Student: The target is 5-carboxymethyl-2-hydroxymuconate isomerase from Acinetobacter: MPQMIVEYSDNIRNLQKQQLLLDLNQALFATGLVDYPKNIKSRIRENHDFLIGFGEDAQAYIHVHIYILTGRNAAEKKQIADALSDALTAFKAYQAKDVEIQLCVELTEMPLQDYRKVSIRF

The starting binder is a 124-residue nanobody: EVQLVESGGGLVRAGGSLRLSCAASLRTSSLNIVIMGWFRQDPGKEREFVAAIIWSNGITSYPDSVKGRFTISKDNARNAVYLQMNNLKPEDTAVYYCAVLVFDPSLRDYYMYWGQGTQVTVSS

Co-folded model of the target and the binder:
Amino acid sequence: MPQMIVEYSDNIRNLQKQQLLLDLNQALFATGLVDYPKNIKSRIRENHDFLIGFGEDAQAYIHVHIYILTGRNAAEKKQIADALSDALTAFKAYQAKDVEIQLCVELTEMPLQDYRKVSIRF
Amino acid sequence: EVQLVESGGGLVRAGGSLRLSCAASLRTSSLNIVIMGWFRQDPGKEREFVAAIIWSNGITSYPDSVKGRFTISKDNARNAVYLQMNNLKPEDTAVYYCAVLVFDPSLRDYYMYWGQGTQVTVSS
């Protein structure tokens, strides 16, 4: 752990998915709060069926959900959320026209005893 | 594989400034610098993150405790980072360590290297 799930609305076109995931993973590691880069696992999903508000305005989103184990204090969690928000805001490799884009970062903690990870090599 | 050479530490009065330097000597030109940064540690305490810079795009990261006072920068040609520390406070007293994350394409893995540390002491 950490885990990241990125979701975006499909009215954002040609989003460079691998670049965004790389930028977010590097920003997270650069906080110094992750021990090893390969512990970060991120994935990205395009949402085809979405609604923002009542559907009256041209709106889009890119939403980053970061999952971490418990044990970090409030300042460290703020640092993680701010680093991901800054990286998300700096990322411009997509096309969107006549739309407001909401860039969101959400952080969730989970207890270590509820997490299982085993590495196997093929 | 990587040797880090730190300099610039010392004794300074509160409110003063110091500039730390760190250069990475890469054993082979095939090693890729991914992230360079600074950490600090008092004896008997956990290491604290201070600043980092992502090598490919120059994006920087700081904790709230130093944001606005400390600035990290890089020199790509010298494989070096610098930490400009302004408005220093007694609580900034620590040993400051340079660190580098590299990717080795031949081993297909990441390696973290640390400098030996340089003492920064801020007197009242």

Where do they meet?

Tutor: The target site includes a helical stretch from Asp23 to Thr31, loop residues Gly32 and Tyr36, neighbouring Pro37 and Lys38, and another helical stretch from Glu76 to Ala90. Numbering runs sequentially along each chain, without an antibody scheme. All structures and rankings here are computed, not measured.

Student: The first trial makes two binder changes, p.Ile35Met in CDR1 and p.Ile54Leu in CDR2. Ile35 rests against target Phe29 and Ala30, and Ile54 against target Gln26. What happens?

Tutor: The variant ranks far lower than the start, which remains the running best. It has no reliable placement on the target. Isoleucine's branched shape may matter against this helix, but neither change can be blamed alone.

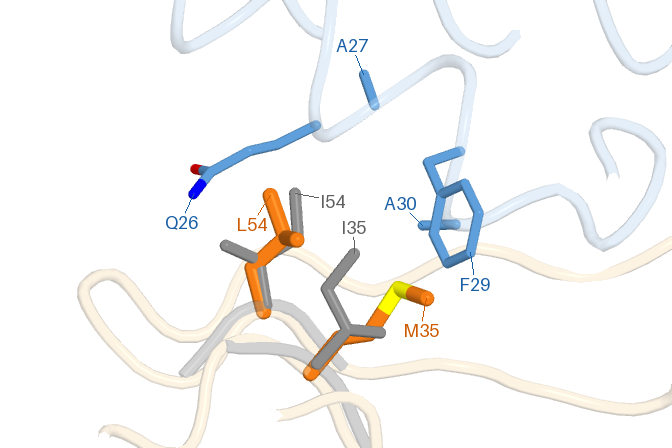
Changes p.Ile35Met and p.Ile54Leu, overlaid on the earlier pose, with old side chains gray, new ones orange and target Gln26, Ala27, Phe29 and Ala30 blue. Dashes in these pictures mark polar contacts in a single prediction; the text goes by what most predictions agree on, which may be fewer bonds.

Student: What about p.Ile35Tyr alone, beside the same target Phe29 and Ala30?

Tutor: That also ranks far lower, again without a dependable pose. The space against the helix probably cannot accommodate a large, rigid ring.

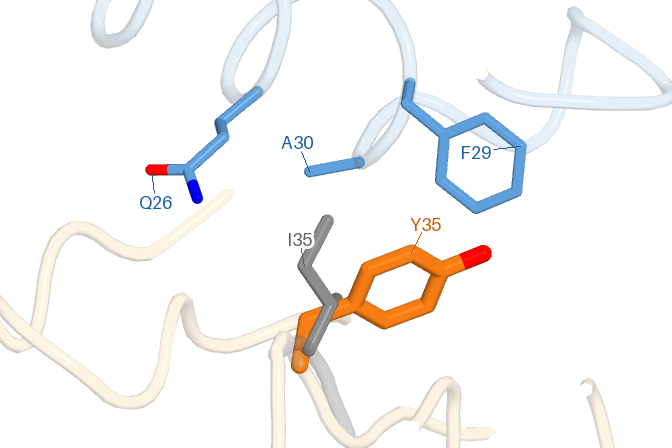
Change p.Ile35Tyr, overlaid on the earlier pose beside target Gln26, Phe29 and Ala30.

Student: Next come p.Val34Pro in CDR1, with p.Phe103Tyr and p.Ser106Ala in CDR3. Val34 grazes target Gln26, and the others have no lasting contact.

Tutor: Together they rank higher, and all three enter the running best. Pro34 still only grazes the target, while Tyr103 and Ala106 find no steady partner. Binder Phe39 loses target Gly32, and binder Phe49 loses target Gln79. These contacts don't explain the gain.

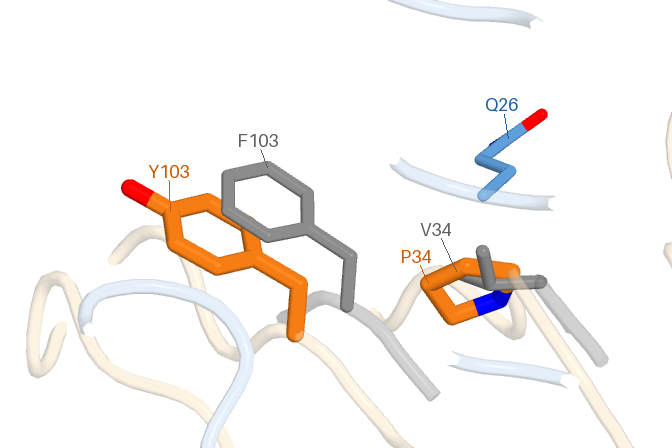
Changes p.Val34Pro and p.Phe103Tyr, with target Gln26.

Student: In CDR3, Asp109 lies against target Tyr36, hydrogen-bonds to it, and forms a salt bridge with target Lys38. How does p.Asp109Glu fare?

Tutor: It ranks lower and is dropped. Glutamate keeps all those interactions, so the cause isn't evident. Its extra methylene may make the same geometry harder to hold.

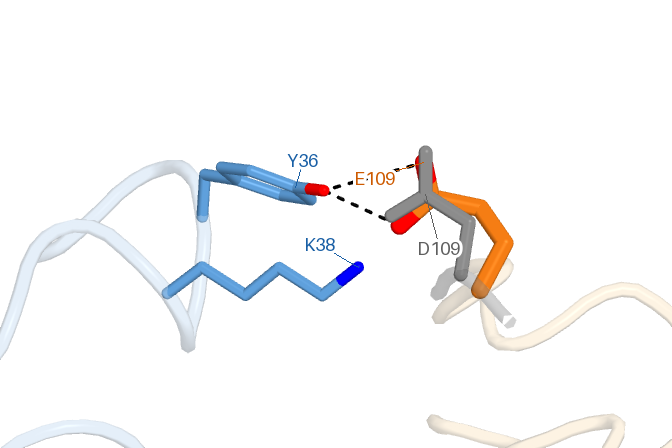
Change p.Asp109Glu beside target Tyr36 and Lys38.

Student: Also in CDR3, Leu101 nestles against target Phe29 and Pro37. What does p.Leu101Tyr do?

Tutor: The design ranks far lower, and its placement becomes uncertain. Leucine plausibly fits this hydrophobic patch in a way that a longer, flat side chain with a polar tip cannot.

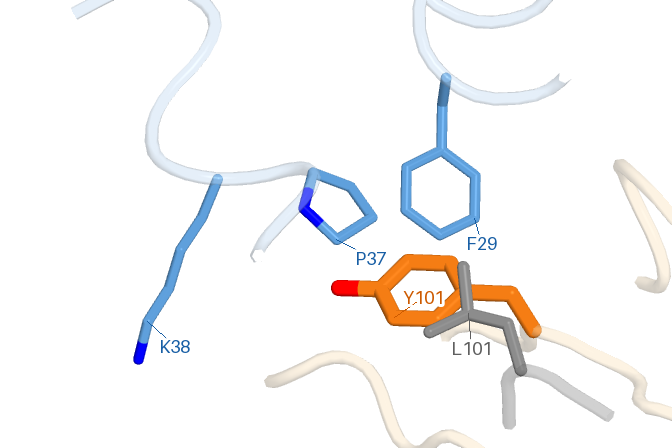
Change p.Leu101Tyr near target Phe29, Pro37 and Lys38.

Student: And p.Ile59Met, in CDR2, where the isoleucine has no consistent target contact?

Tutor: This ranks higher and becomes the running best. Met59 reaches target Asp86, Ala87 and Ala90. Its longer, flexible chain seems able to cover helix surface left accessible by the small alanines.

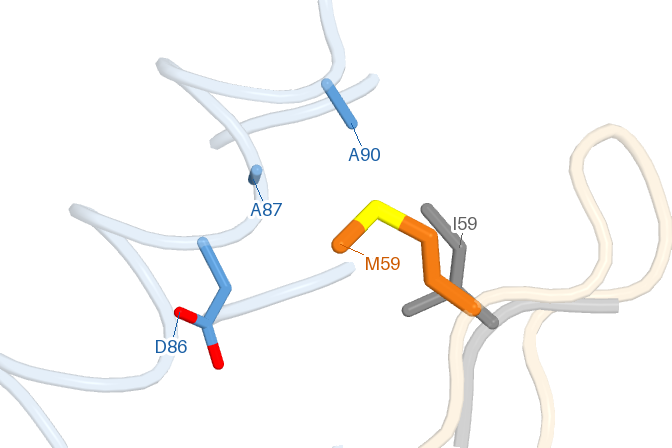
Change p.Ile59Met beside target Asp86, Ala87 and Ala90.

Student: Then p.Met59Asn replaces the methionine lying on those three target residues.

Tutor: Asparagine ranks far lower, so Met59 stays. Asn59 merely brushes target Ala90. Other contacts shift too: binder Asn57 gains a hydrogen bond to target Asp23, while binder Ser61 loses one to the backbone of target Ala30. A short, polar amide is probably poor cover for the alanine patch.

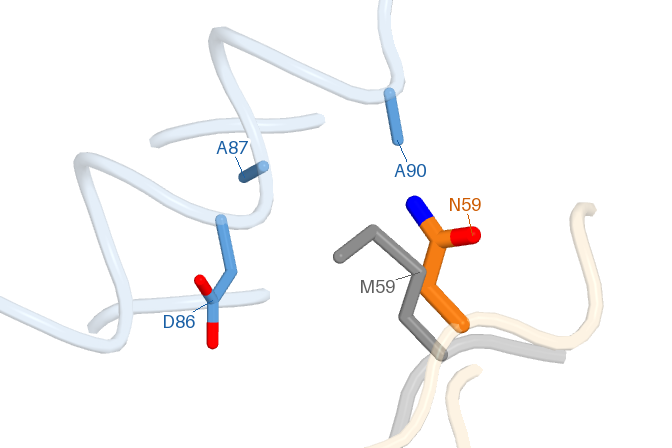
Change p.Met59Asn beside target Asp86, Ala87 and Ala90.

Student: Binder Ile54 now touches target Gln26, Ala27 and Ala30. What follows from p.Ile54Val?

Tutor: It ranks lower, and isoleucine is kept. Valine, one carbon smaller, retains only target Gln26. Losing the two alanine contacts is the likely cost in this design.

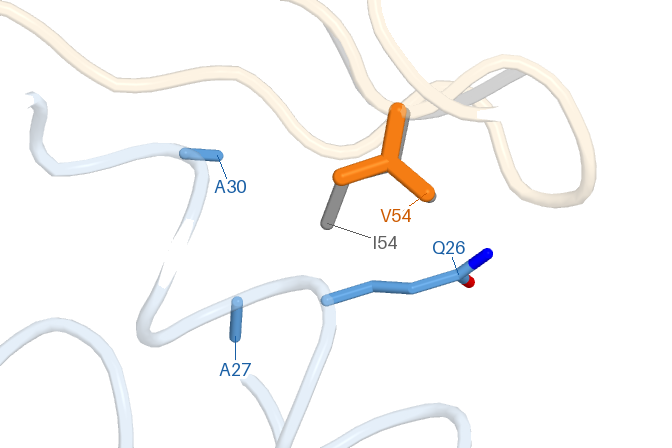
Change p.Ile54Val with target Gln26, Ala27 and Ala30.

Student: The next trial pairs p.Ile35Val with p.Asn57Leu in CDR2. Ile35 currently contacts target Gln26, Phe29 and Ala30, while Asn57 just reaches target Asp23.

Tutor: The pair ranks far lower and is discarded. Val35 loses target Gln26, Leu57 settles against target Asp23, and binder Ser61 no longer rests on target Ala30. Either thinner packing at 35 or a greasy group beside a carboxylate could be responsible.

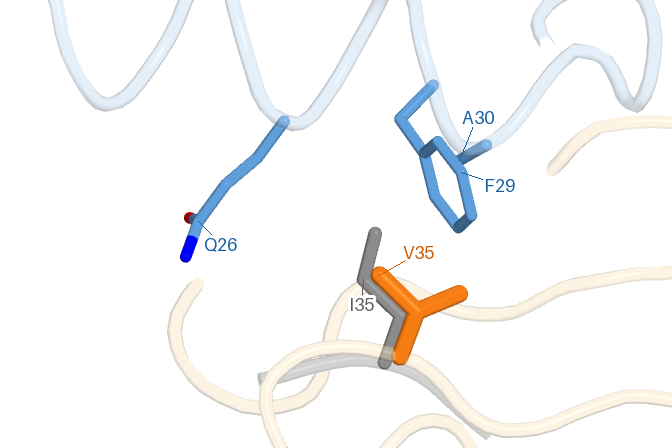
Change p.Ile35Val with target Gln26, Phe29 and Ala30.

Student: What of p.Asp109Ser, at the aspartate that engages target Tyr36 and Lys38?

Tutor: Serine ranks far lower than the running best, with no trustworthy pose. Being short and neutral, it cannot form the salt bridge, which suggests that the carboxylate helps anchor CDR3.

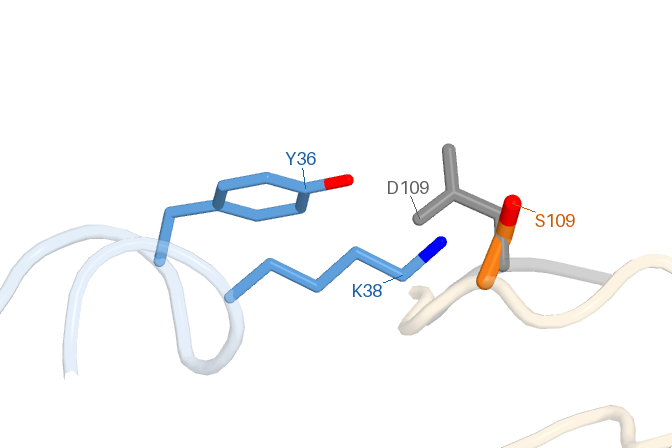
Change p.Asp109Ser, overlaid on the earlier pose beside target Tyr36 and Lys38.

Student: Now p.Ser61Tyr in CDR2 comes with p.Arg108Gln in CDR3. Ser61 touches target Ala30 and hydrogen-bonds to its backbone, and Arg108 has a backbone hydrogen bond to target Lys38.

Tutor: This combination ranks higher, and both are carried forward. Tyr61 gives up serine's hydrogen bond but spreads over target Ala27, Ala30 and Ala83, while Gln108 keeps its backbone bond. In the framework, Phe39 regains target Gly32, Phe49 moves from there to target Ala30, and Asp64 forms a salt bridge with target Lys78. Binder Ile54 loses both alanine contacts. A ring spanning the two helices is a plausible explanation, though the changes aren't separated.

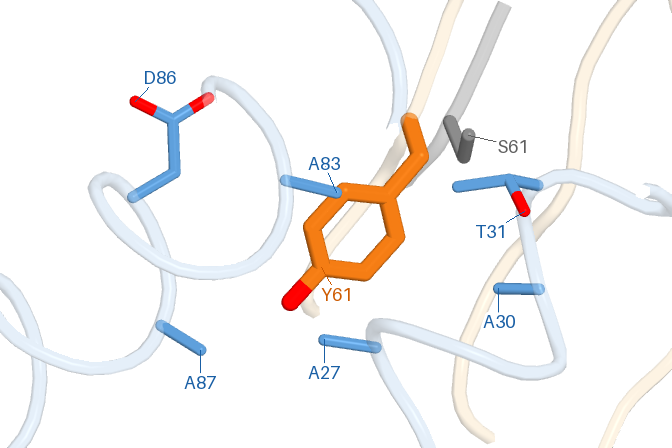
Change p.Ser61Tyr among target Ala27, Ala30, Thr31, Ala83, Asp86 and Ala87.

Student: With binder Ile54 touching only target Gln26, how does p.Ile54Val do this time?

Tutor: It ranks about level, so the running best stands. Valine keeps that contact. Isoleucine's extra carbon apparently matters less once it no longer reaches the alanines, so a substitution's cost can depend on its neighbours.

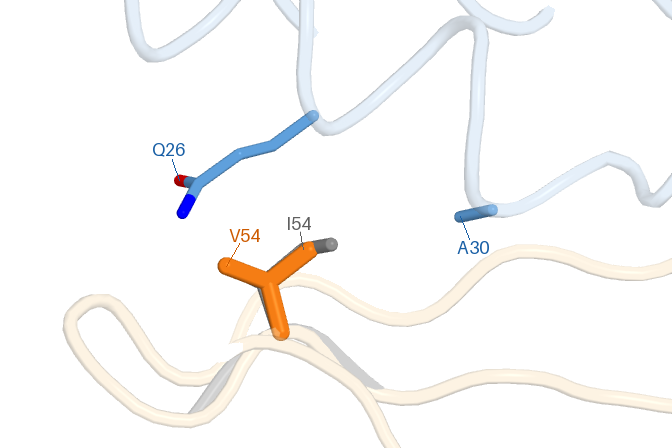
Change p.Ile54Val with target Gln26 and Ala30.

Student: And p.Tyr103Phe, reverting a residue that has no steady partner on the target?

Tutor: The ranking is essentially unchanged, and Tyr103 stays. Phenylalanine finds no partner either, so the hydroxyl seems unimportant here.

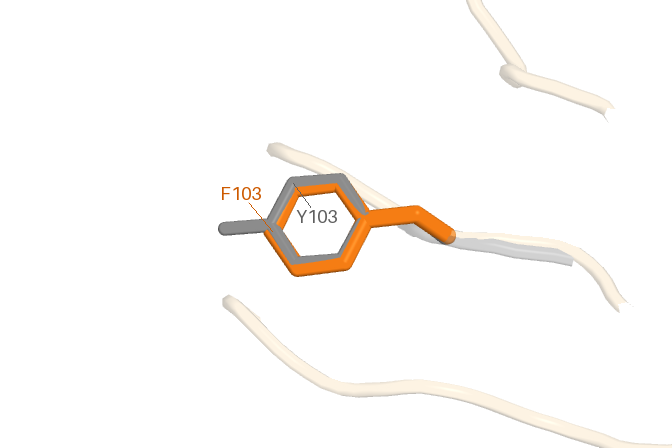
Change p.Tyr103Phe, with no target residue near enough to draw.

Student: Next are p.Met59Ile, p.Tyr61Ser and p.Gln108Pro. Met59 lies on target Asp86 and Ala90, Tyr61 covers target Ala27, Ala30 and Ala83, and Gln108 has the backbone bond to target Lys38.

Tutor: The trio ranks far lower, and none is kept. Ile59 only skims target Ala87 and Ala90, Ser61 holds just target Ala30, and Pro108 loses the hydrogen bond. Binder Phe49, Ile54 and Met112 pick up contacts while Phe39 loses its own. Reduced helix coverage and proline's constrained backbone could both contribute.

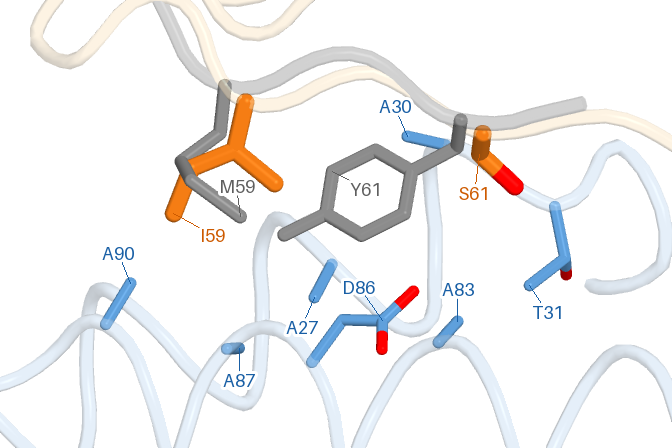
Changes p.Tyr61Ser and p.Met59Ile, with target residues including Ala27, Ala30, Ala83, Asp86 and Ala90.

Student: Binder Asn57 still makes only glancing contact with target Asp23. What about p.Asn57His?

Tutor: It ranks about the same and isn't adopted. His57 hydrogen-bonds to that aspartate, and binder Tyr61 adds target Ala87. Perhaps the new bond only repays the cost of displacing water.

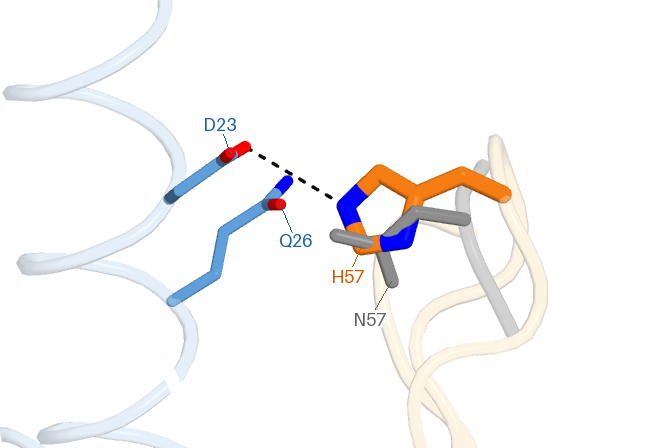
Change p.Asn57His near target Asp23 and Gln26.

Student: Another trial combines p.Ile35Leu, p.Tyr61Phe and p.Asp109Leu. Ile35 meets target Gln26 and Phe29, Tyr61 covers its target alanines, and Asp109 holds target Tyr36 and Lys38.

Tutor: The result ranks far lower, leaving the running best in place. Leu35 shifts to target Phe29 and Ala30, and Phe61 keeps the alanines. Leu109 has no stable contact, and binder Gln108 and Tyr110 both let go of target Lys38. That points toward the lost carboxylate, without clearing the other changes.

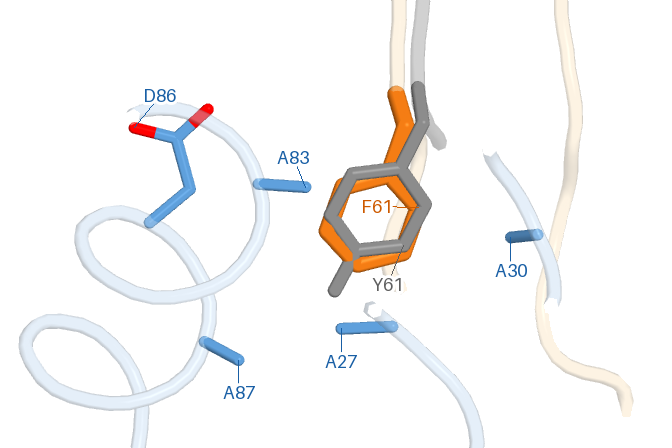
Change p.Tyr61Phe among target Ala27, Ala30, Ala83, Asp86 and Ala87.

Student: How about p.Asn57Gln, p.Leu101Phe and p.Asp109Ser together? Asn57 brushes target Asp23, Leu101 sits on target Phe29 and Pro37, and Asp109 again engages target Tyr36 and Lys38.

Tutor: They rank far lower and are set aside. No pose is certain enough to read contacts from. The serine was very costly alone in an earlier design, as was a ring at 101, so this says little about Gln57.

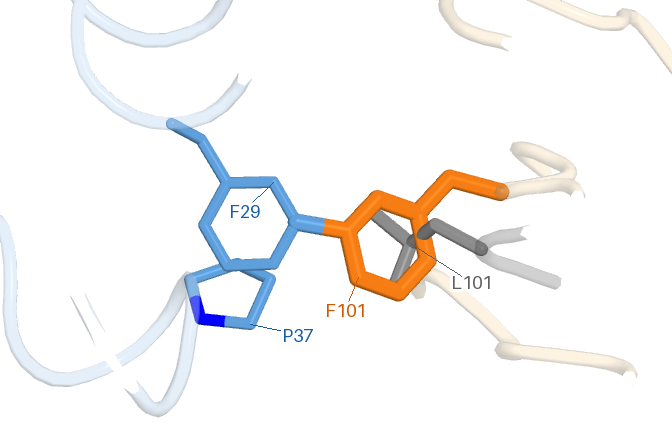
Change p.Leu101Phe beside target Phe29 and Pro37.

Student: And p.Pro34Val, restoring valine where the proline lightly touches target Gln26?

Tutor: That ranks higher and becomes the running best. Val34 makes the same faint contact, and the only addition is binder Glu46 approaching the like-charged target Glu76, so the contacts offer no explanation. Proline arrived in a group of changes and may never have been helping.

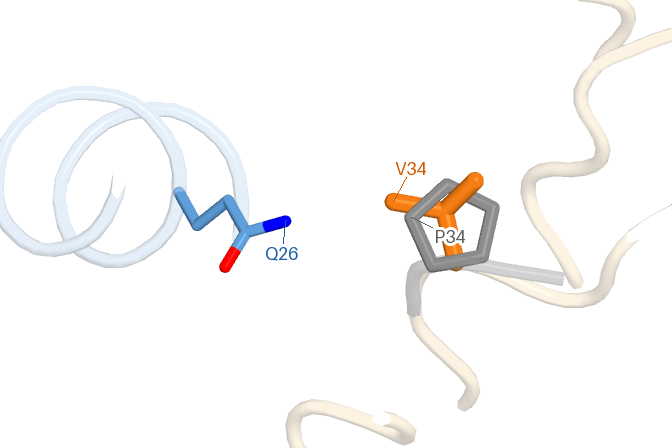
Change p.Pro34Val beside target Gln26.

Student: Which design is best overall?

Tutor: That one, which ranks far higher than the start and has a confidently predicted interface. It carries p.Ile59Met, p.Ser61Tyr, p.Phe103Tyr, p.Ser106Ala and p.Arg108Gln: EVQLVESGGGLVRAGGSLRLSCAASLRTSSLNIVIMGWFRQDPGKEREFVAAIIWSNGMTYYPDSVKGRFTISKDNARNAVYLQMNNLKPEDTAVYYCAVLVYDPALQDYYMYWGQGTQVTVSS

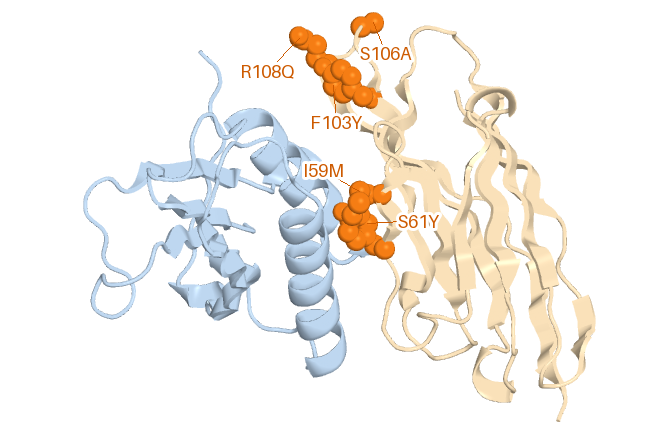
The whole final complex, with the target pale blue, the binder pale orange and side chains that differ from the start as orange spheres.

Student: So what does this target want from a binder?

Tutor: The predictions favor closely fitting aliphatic side chains around target Phe29, namely binder Ile35 and Leu101. They also favor a short carboxylate, binder Asp109, facing target Tyr36 and Lys38, flanked by a backbone hydrogen bond from position 108 and packing from Tyr110. Over the alanine-rich helices, they favor a long hydrophobic residue at binder position 59 and probably an aromatic ring at 61. Framework Phe39 and Phe49 cover target Ala30 to Gly32, though neither is varied.

Binder position 34 does better with valine than proline. Position 103 accepts phenylalanine or tyrosine, 57 accepts histidine, and 54 tolerates valine only in the design carrying Tyr61 and Gln108. The predictions argue against aromatic rings at 35 or 101, a short polar residue at 59, and lengthening or removing the carboxylate side chain at 109.